Researcher: The target is a bacterial protein containing a TrfB transcriptional repressor domain, and the binder is a nanobody.

Target sequence: MKKRLTERQFQEAIKGLDVGAQTLEIARGVLIDGKPQKEFATALGLSRGAISQAVNRVWAAHDERNLPAGYVRVSAILPEHRAFIVKKWAEDATKKRQHKK

Starting nanobody: DVQLQESGGGLVQAGGSLRLSCAASGSTSGIRVMGWWRQAPGKEREFVARILPSGSIKLADSVKGRFTISIDSAENTLALQMNRLKPEDTAVYYCFAYKERLYWGQGTQVTVSS

A model of the two together, with the target as the first chain:
């Protein structure tokens, strides 16, 4: 599944995001323009990891800002038993969102 | 859609210089990046240099201070000036242009003898 953004979504995602111009150009090329990451890496003389990191930083900001009402993203270190329960809750919430689409 | 032709390769002694050229033809409007990669025998391709329409330049660490990249936009010709050449610079040098996708030249051999 390809991650894509509209210009509006991109601008909202980068609002307040502390990244340099190169990161923004890479993310724009991949997320808005749909350009392959491998070709960007080649053209810019960067590793694939650097390209992926730039894209992921902007995508994560977008993903965080566009959670459904009543949803939050959590990260926690938990006992294994508790973590299993939390994962089940997250799976159930995800299935519910997919059916709405 | 874009055709690239390299020239200027050859044999040179260590410490010498060469100037590579890459002429672009065809649908050249909208080119966003031009530059050079190289491939030594038995090795993977290695980035050398690229230049943007703004004039912004990036060089690989291994060639900084020795190589210079430039472009004559009136003639769509990319140049790579290679000074203080070392045997480690021996490779096939490929010109590239990035527009809607990457375009590559056929390559030109550079051999630096000790």
């Amino acid at each position: 599944m390809k991650k894509r953004l509209t210009e509006r979504q991109f601008q909202e995602a980068i609002k307040g995001l502390d990244v340099g111009a190169q990161t923004l150009e890479i993310a724009r090329g991949v997320l808005i323009d749909g350009k392959p990451q491998k070709e960007f890496a080649t053209a810019l003389g960067l590793s694939r990891g650097a390209i992926s990191q730039a894209v992921n930083r902007v995508w994560a900001a977008h993903d965080e800002r566009n959670l459904p009402a009543g949803y939050v993203r959590v990260s926690a270190i938990l006992p294994e038993h508790r973590a299993f329960i939390v994962k089940k809750w997250a799976e159930d919430a995800t299935k519910k969102r997919q059916h709405k689409k | 859609d874009v055709q690239l032709q390299e020239s200027g390769g050859g044999l040179v002694q260590a410490g010498g210089s060469l100037r590579l050229s890459c002429a672009a033809s065809g649908s050249t409007s909208g080119i966003r990046v031009m530059g050079w990669w190289r491939q030594a025998p038995g090795k993977e391709r290695e980035f050398v240099a690229r230049i943007l329409p703004s004039g912004s330049i990036k060089l690989a660490d291994s060639v900084k201070g020795r190589f210079t990249i430039s472009i004559d936009s009136a003639e769509n010709t990319l140049a790579l000036q290679m000074n203080r050449l070392k045997p480690e610079d021996t490779a096939v040098y490929y010109c590239f242009a990035y527009k809607e996708r990457l375009y590559w030249g056929q390559g030109t051999q550079v051999t630096v003898s000790s």

Which site are we considering?

Modeller: The target's stretch from Gln22 to Leu46, mostly helical, with loop residues at Lys35, Pro36, Gly45 and Leu46. Nanobody numbering is sequential, not an antibody scheme. However plausible they seem, all structures and binding effects here are computed, not measured.

Researcher: The starting nanobody is our baseline, the best design so far. It has no reliable pose, so its contacts are unknown. True or false: V33Y, in CDR1, strengthens binding.

Modeller: False; predicted binding gets weaker. With the bulkier tyrosine the pose is still uncertain, so contacts cannot explain why. Val33 stays.

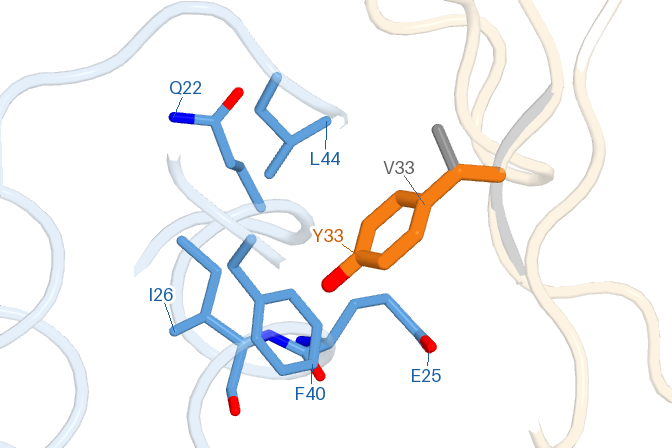
V33Y near target Gln22, Glu25, Ile26, Phe40 and Leu44, with the old binder laid onto the new pose, the old side chain gray, the new one orange and target residues blue. These views use one predicted model apiece and draw its polar contacts as dashes; the discussion ignores those that don't recur across predictions.

Researcher: If we swap in Y98R, in CDR3, does the binder hold on any differently?

Modeller: Yes, it is predicted to hold less well. Trading an aromatic ring for a flexible, positive side chain yields no dependable pose to interpret. Tyr98 stays.

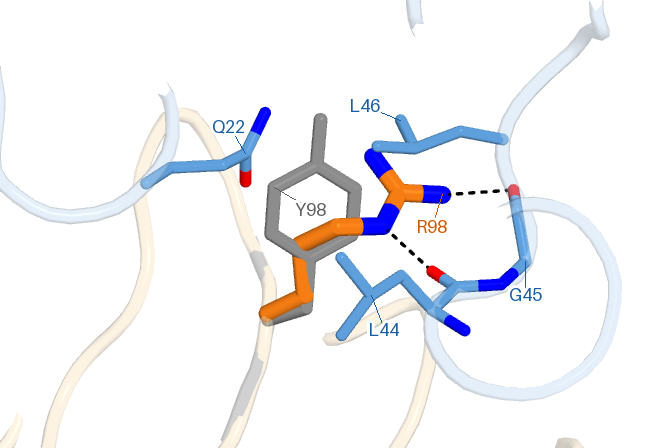
Y98R, with the old binder laid onto the new pose, near target Gln22, Leu44, Gly45 and Leu46.

Researcher: Is Y98G, removing that side chain altogether, a favourable change?

Modeller: No, it is predicted to be unfavourable, and the pose remains unresolved. Since arginine and glycine both fall short, the ring may be useful. The baseline is unchanged.

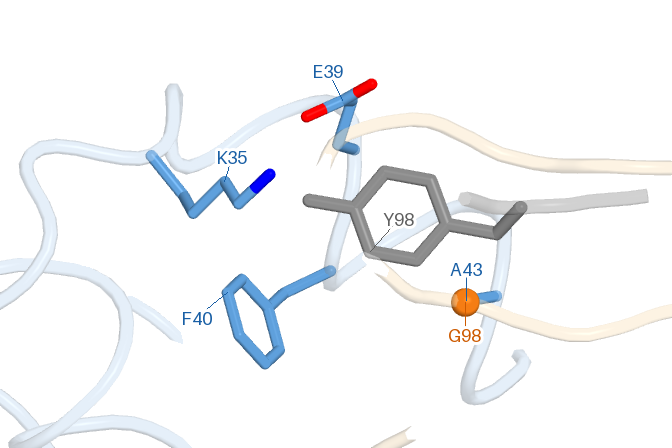
Y98G with target Lys35, Glu39, Phe40 and Ala43.

Researcher: Choose one label for R32Y, in CDR1: beneficial, detrimental or neutral.

Modeller: Beneficial, in the prediction. A credible pose appears, with the binder's Tyr32 lying against target Glu25 and hydrogen bonding to it. A fairly rigid ring may settle on this helix more readily than a flexible arginine. R32Y joins the baseline.

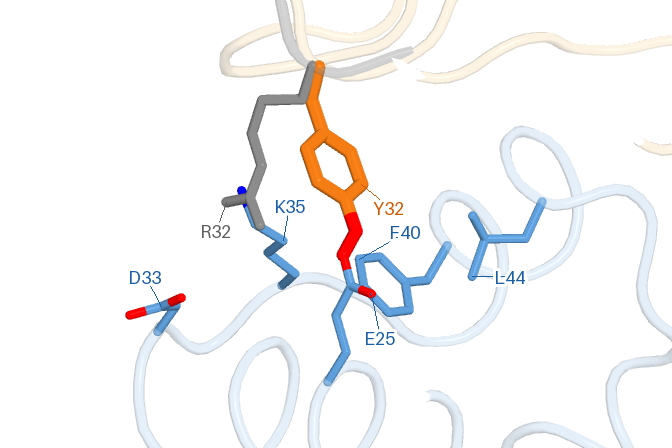
R32Y with target Glu25, Asp33, Lys35, Phe40 and Leu44.

Researcher: Arg50, in CDR2, rests against target Leu44. What is R50P likely to do to binding?

Modeller: Likely diminish it. The binder can no longer be placed reliably. Proline restricts the backbone and lacks an amide hydrogen, which may disturb the strand leading into the loop. Arg50 stays.

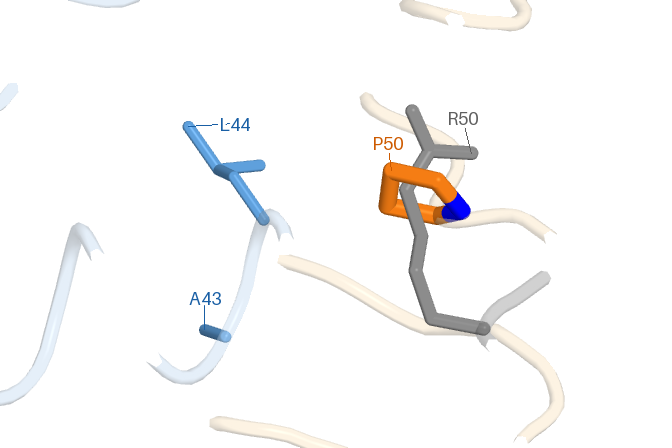
R50P with target Ala43 and Leu44.

Researcher: Leu52, also in CDR2, only grazes target Leu44. Is binding lower or higher after L52M?

Modeller: Neither; it is predicted to be essentially the same. Methionine makes fuller contact with Leu44, but one sizeable hydrophobic side chain seems to serve about as well as the other. The baseline keeps leucine.

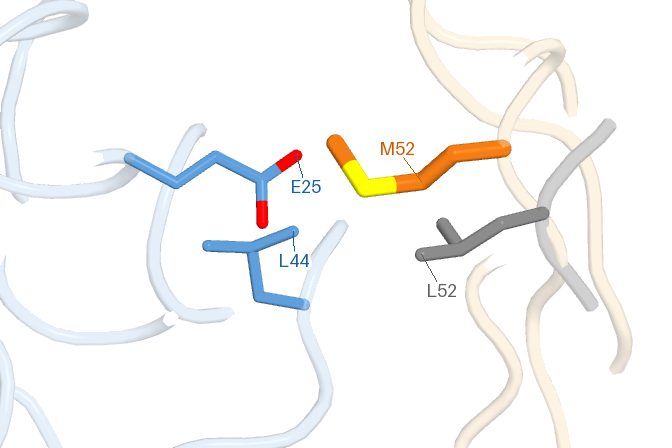
L52M with target Glu25 and Leu44.

Researcher: True or false: R50G, removing the arginine that leans on target Leu44, strengthens binding.

Modeller: True, predicted binding improves. Gly50 only brushes target Ala43, but contacts shift elsewhere. The binder's Gly30 backbone gains a hydrogen bond to target Lys35, and its Tyr32 trades the bond to the Glu25 side chain for bonds to the target backbone at Glu25 and Gly29. Binder Lys58 loses contact with target Gly45. Removing bulk plausibly lets the nanobody seat better, without proline's constraint. R50G is carried forward.

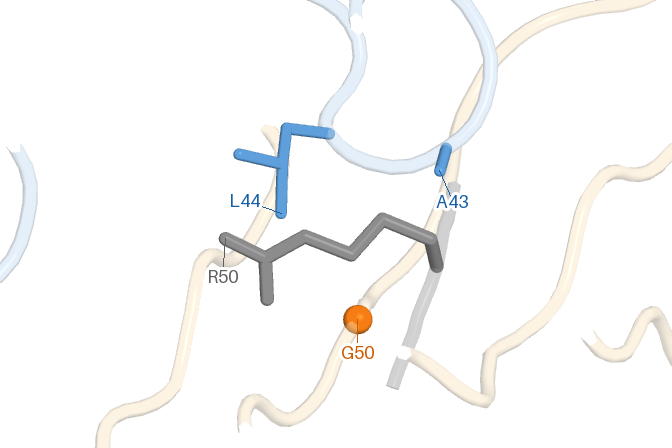
R50G with target Ala43 and Leu44.

Researcher: Pro53, in CDR2, scarcely reaches target Glu25. With P53E, does the binder hold on any differently?

Modeller: Not really; the modelled hold is about the same. Glu53 finds no lasting partner. Target Glu25 gains a hydrogen bond from binder Ser56 and loses one from the Ser54 backbone, perhaps an even exchange. Pro53 stays.

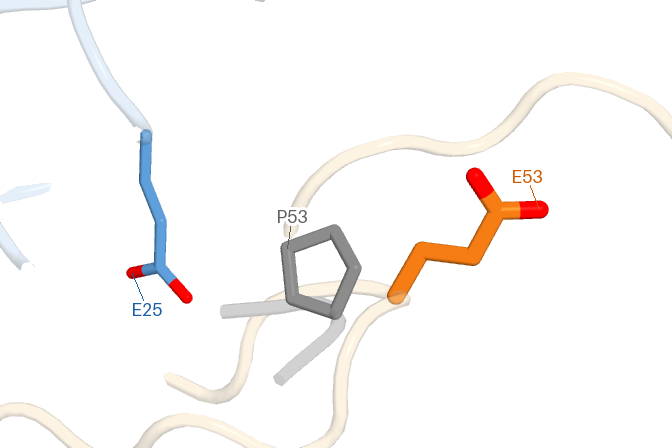
P53E with target Glu25.

Researcher: Besides its bonds to the target backbone, the binder's Tyr32 lies against target Glu25, Gly29, Lys35 and Phe40. Is reverting it, Y32R, favourable?

Modeller: No, it is predicted to be strongly unfavourable. The pose becomes unreliable again, suggesting that the seating gained with Gly50 depends on this tyrosine. Tyr32 stays.

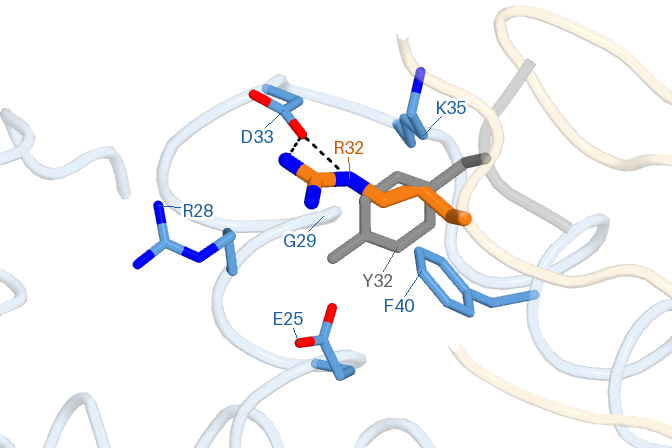
Y32R with target Glu25, Arg28, Gly29, Asp33, Lys35 and Phe40.

Researcher: In CDR3, Tyr98 now nestles against target Lys35, Pro36, Glu39, Phe40 and Ala43, and hydrogen bonds to the Pro36 backbone. Which label fits Y98F: beneficial, detrimental or neutral?

Modeller: Beneficial, with a large predicted gain. Phe98 touches the same residues without the hydrogen bond, so contacts alone don't explain the improvement. The hydroxyl may cost more to strip of water than its bond repays, or it may hold the ring at a poorer angle. Y98F enters the baseline.

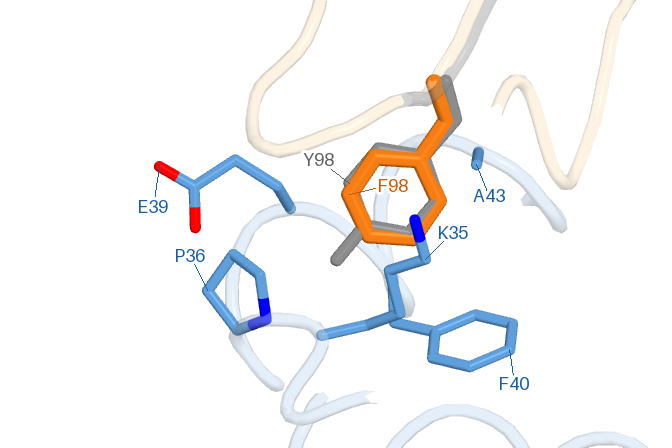
Y98F with target Lys35, Pro36, Glu39, Phe40 and Ala43.

Researcher: Ser56, in CDR2, makes only glancing contact with target Glu25. What is S56F likely to do?

Modeller: Likely nothing much. The ring spreads over target Ala21, Gln22 and Glu25, but binder Leu52 comes off target Leu44, and binder Ser54 loses its backbone bond to Glu25. The gains and losses seem to cancel, and Ser56 stays.

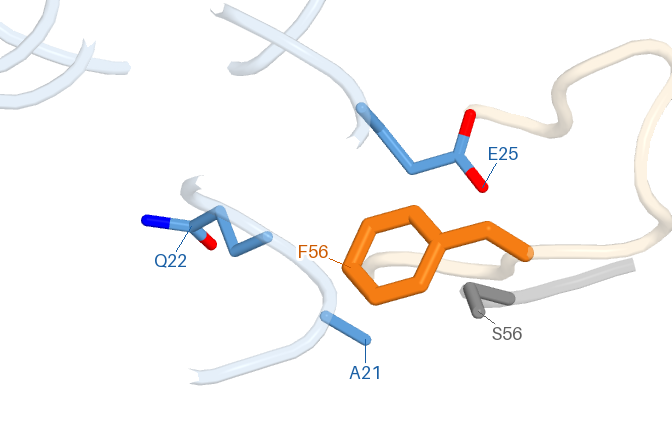
S56F with target Ala21, Gln22 and Glu25.

Researcher: With Phe98 in place, the binder's Tyr32 bonds to the target's Glu25 backbone and sits against Gly29, Lys35 and Phe40. Is binding lower or higher after Y32R on this baseline?

Modeller: Lower, as computed. This time a pose survives, with Arg32 touching target Phe40 and forming a salt bridge to target Asp33. The tyrosine's other contacts go, as does binder Ser54's backbone bond to Glu25. A charge pair apparently cannot make up for them, so Tyr32 stays.

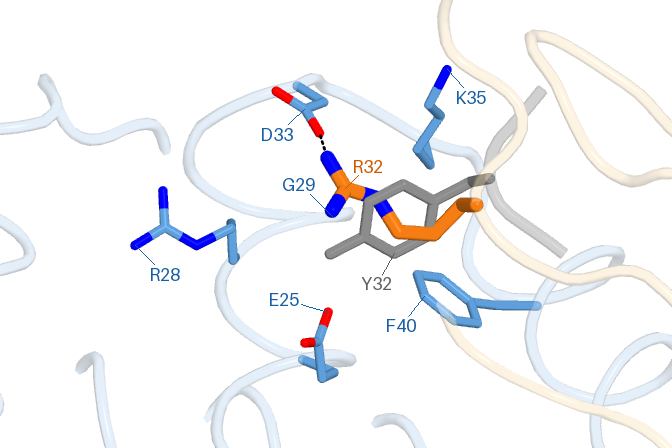
Y32R with target Glu25, Arg28, Gly29, Asp33, Lys35 and Phe40.

Researcher: Y32F keeps the ring and drops the hydroxyl that can bond to the target's Glu25 backbone. True or false: it strengthens binding.

Modeller: False; predicted binding weakens. Phe32 contacts target Glu25, Lys35 and Phe40, but that bond is gone, along with the one from binder Gly30 to Lys35. Here the hydroxyl probably helps position CDR1, so the substitution that helps at position 98 hurts at 32. The baseline keeps tyrosine.

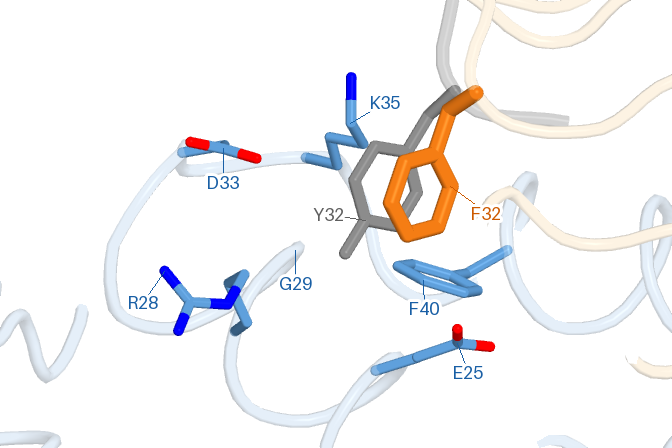
Y32F with target Glu25, Arg28, Gly29, Asp33, Lys35 and Phe40.

Researcher: The binder's Phe98 sits among target Lys35, Pro36, Glu39, Phe40 and Ala43. If we swap in F98S, does the hold change?

Modeller: Yes, the predicted hold is far weaker, and no trustworthy pose remains. Small, polar serine presumably cannot cover this patch. Together with the arginine, glycine and tyrosine results, that points to a preference for a nonpolar ring. Phe98 stays.

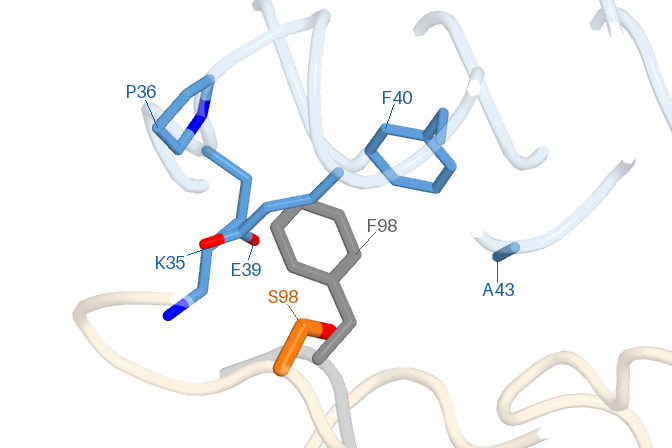
F98S with target Lys35, Pro36, Glu39, Phe40 and Ala43.

Researcher: The binder's Leu52 now rests on both Glu25 and Leu44 of the target. Is L52N favourable?

Modeller: No, the prediction is unfavourable. Asn52 just skims Glu25 and leaves Leu44. In CDR1, Gly30 loses its bond to target Lys35, while Tyr32 leaves target Gly29 and bonds to Glu25's side chain instead of its backbone. Asparagine is near leucine's size, so its polarity is the likely problem. Leu52 stays.

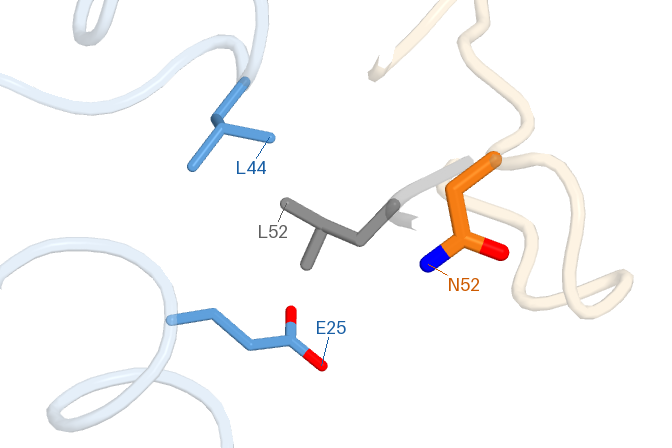
L52N with target Glu25 and Leu44.

Researcher: Leu102, in CDR3, lies along target Glu39, Thr42 and Ala43. Choose a label for L102T: beneficial, detrimental or neutral.

Modeller: Detrimental, by a wide predicted margin. Thr102 hydrogen bonds to Glu39 through both backbone and side chain, but leucine's packing is lost. Those bonds compete with water and probably repay less than covering the helix with a hydrophobic side chain. Leu102 stays.

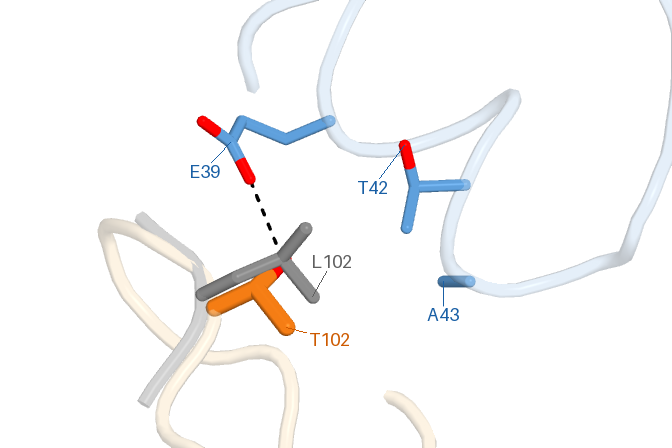
L102T with target Glu39, Thr42 and Ala43.

Researcher: L52V shortens the leucine spanning target Glu25 and Leu44 while keeping it hydrophobic. Is binding lower or higher in this trial?

Modeller: Much lower, by prediction. Val52 touches Glu25 but not Leu44. Binder Ser56 gains a bond to Glu25, while binder Gly30 and Ser54 lose their backbone bonds to target Lys35 and Glu25. Since methionine is tolerated on an earlier baseline, the position seems to need reach as well as hydrophobicity. Leucine is retained.

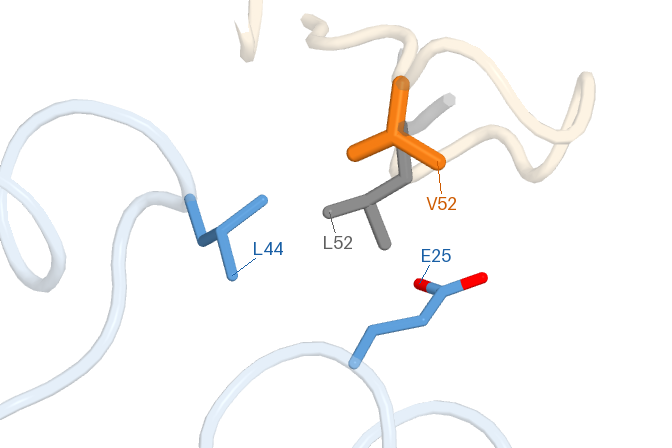
L52V with target Glu25 and Leu44.

Researcher: The binder's Gly50 has only faint contact with target Ala43. True or false: G50Q strengthens binding.

Modeller: False; predicted binding gets far weaker, and the pose becomes uncertain. Glutamine may crowd the target around Ala43 and Leu44, which fits glycine also outperforming arginine. Gly50 stays.

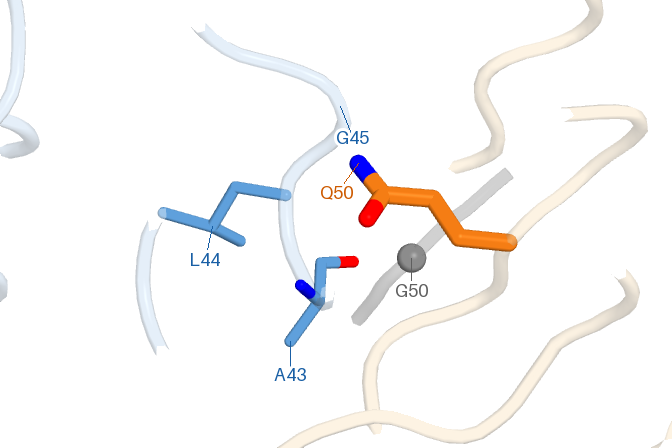
G50Q with target Ala43, Leu44 and Gly45.

Researcher: Which design comes out best overall?

Modeller: The one carrying R32Y, R50G and Y98F. It is predicted to bind far better than the start, with moderate confidence in the modelled interface.

Final sequence: DVQLQESGGGLVQAGGSLRLSCAASGSTSGIYVMGWWRQAPGKEREFVAGILPSGSIKLADSVKGRFTISIDSAENTLALQMNRLKPEDTAVYYCFAFKERLYWGQGTQVTVSS

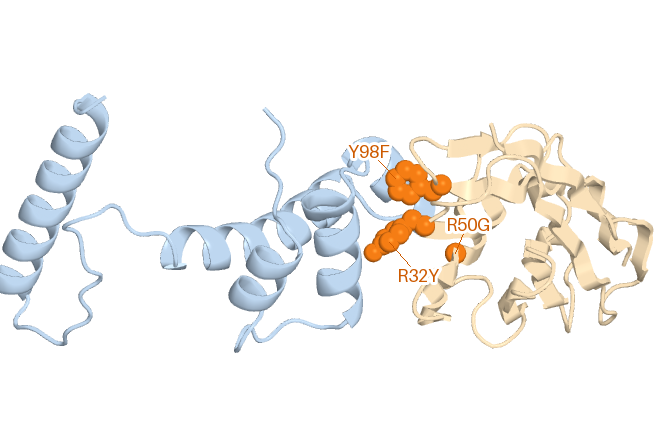
The whole final complex, with the target pale blue, the binder pale orange and the side chains that differ from the start as orange spheres.

Researcher: So what does this target want from a binder?

Modeller: The predictions favour two aromatic anchors on the binder: phenylalanine at 98, against the target patch between Lys35 and Ala43, and tyrosine at 32, able to bond to the target's Glu25 backbone. They favour hydrophobic side chains with leucine's reach at 52, for target Leu44, and at 102, for target Glu39, Thr42 and Ala43. At binder position 50 they favour glycine, apparently to leave room.

The binder's framework residues Trp37, Phe47 and Trp104 also meet the target between Thr42 and Gly45, though no trial tests them. The substitutions tried at binder positions 53 and 56 make little difference.

The predictions argue against bulk or proline at 50, a short or polar residue at 52 or 102, and losing either anchor's ring. They also discourage giving up snug packing for a new hydrogen bond or salt bridge, even beside the target's charged residues.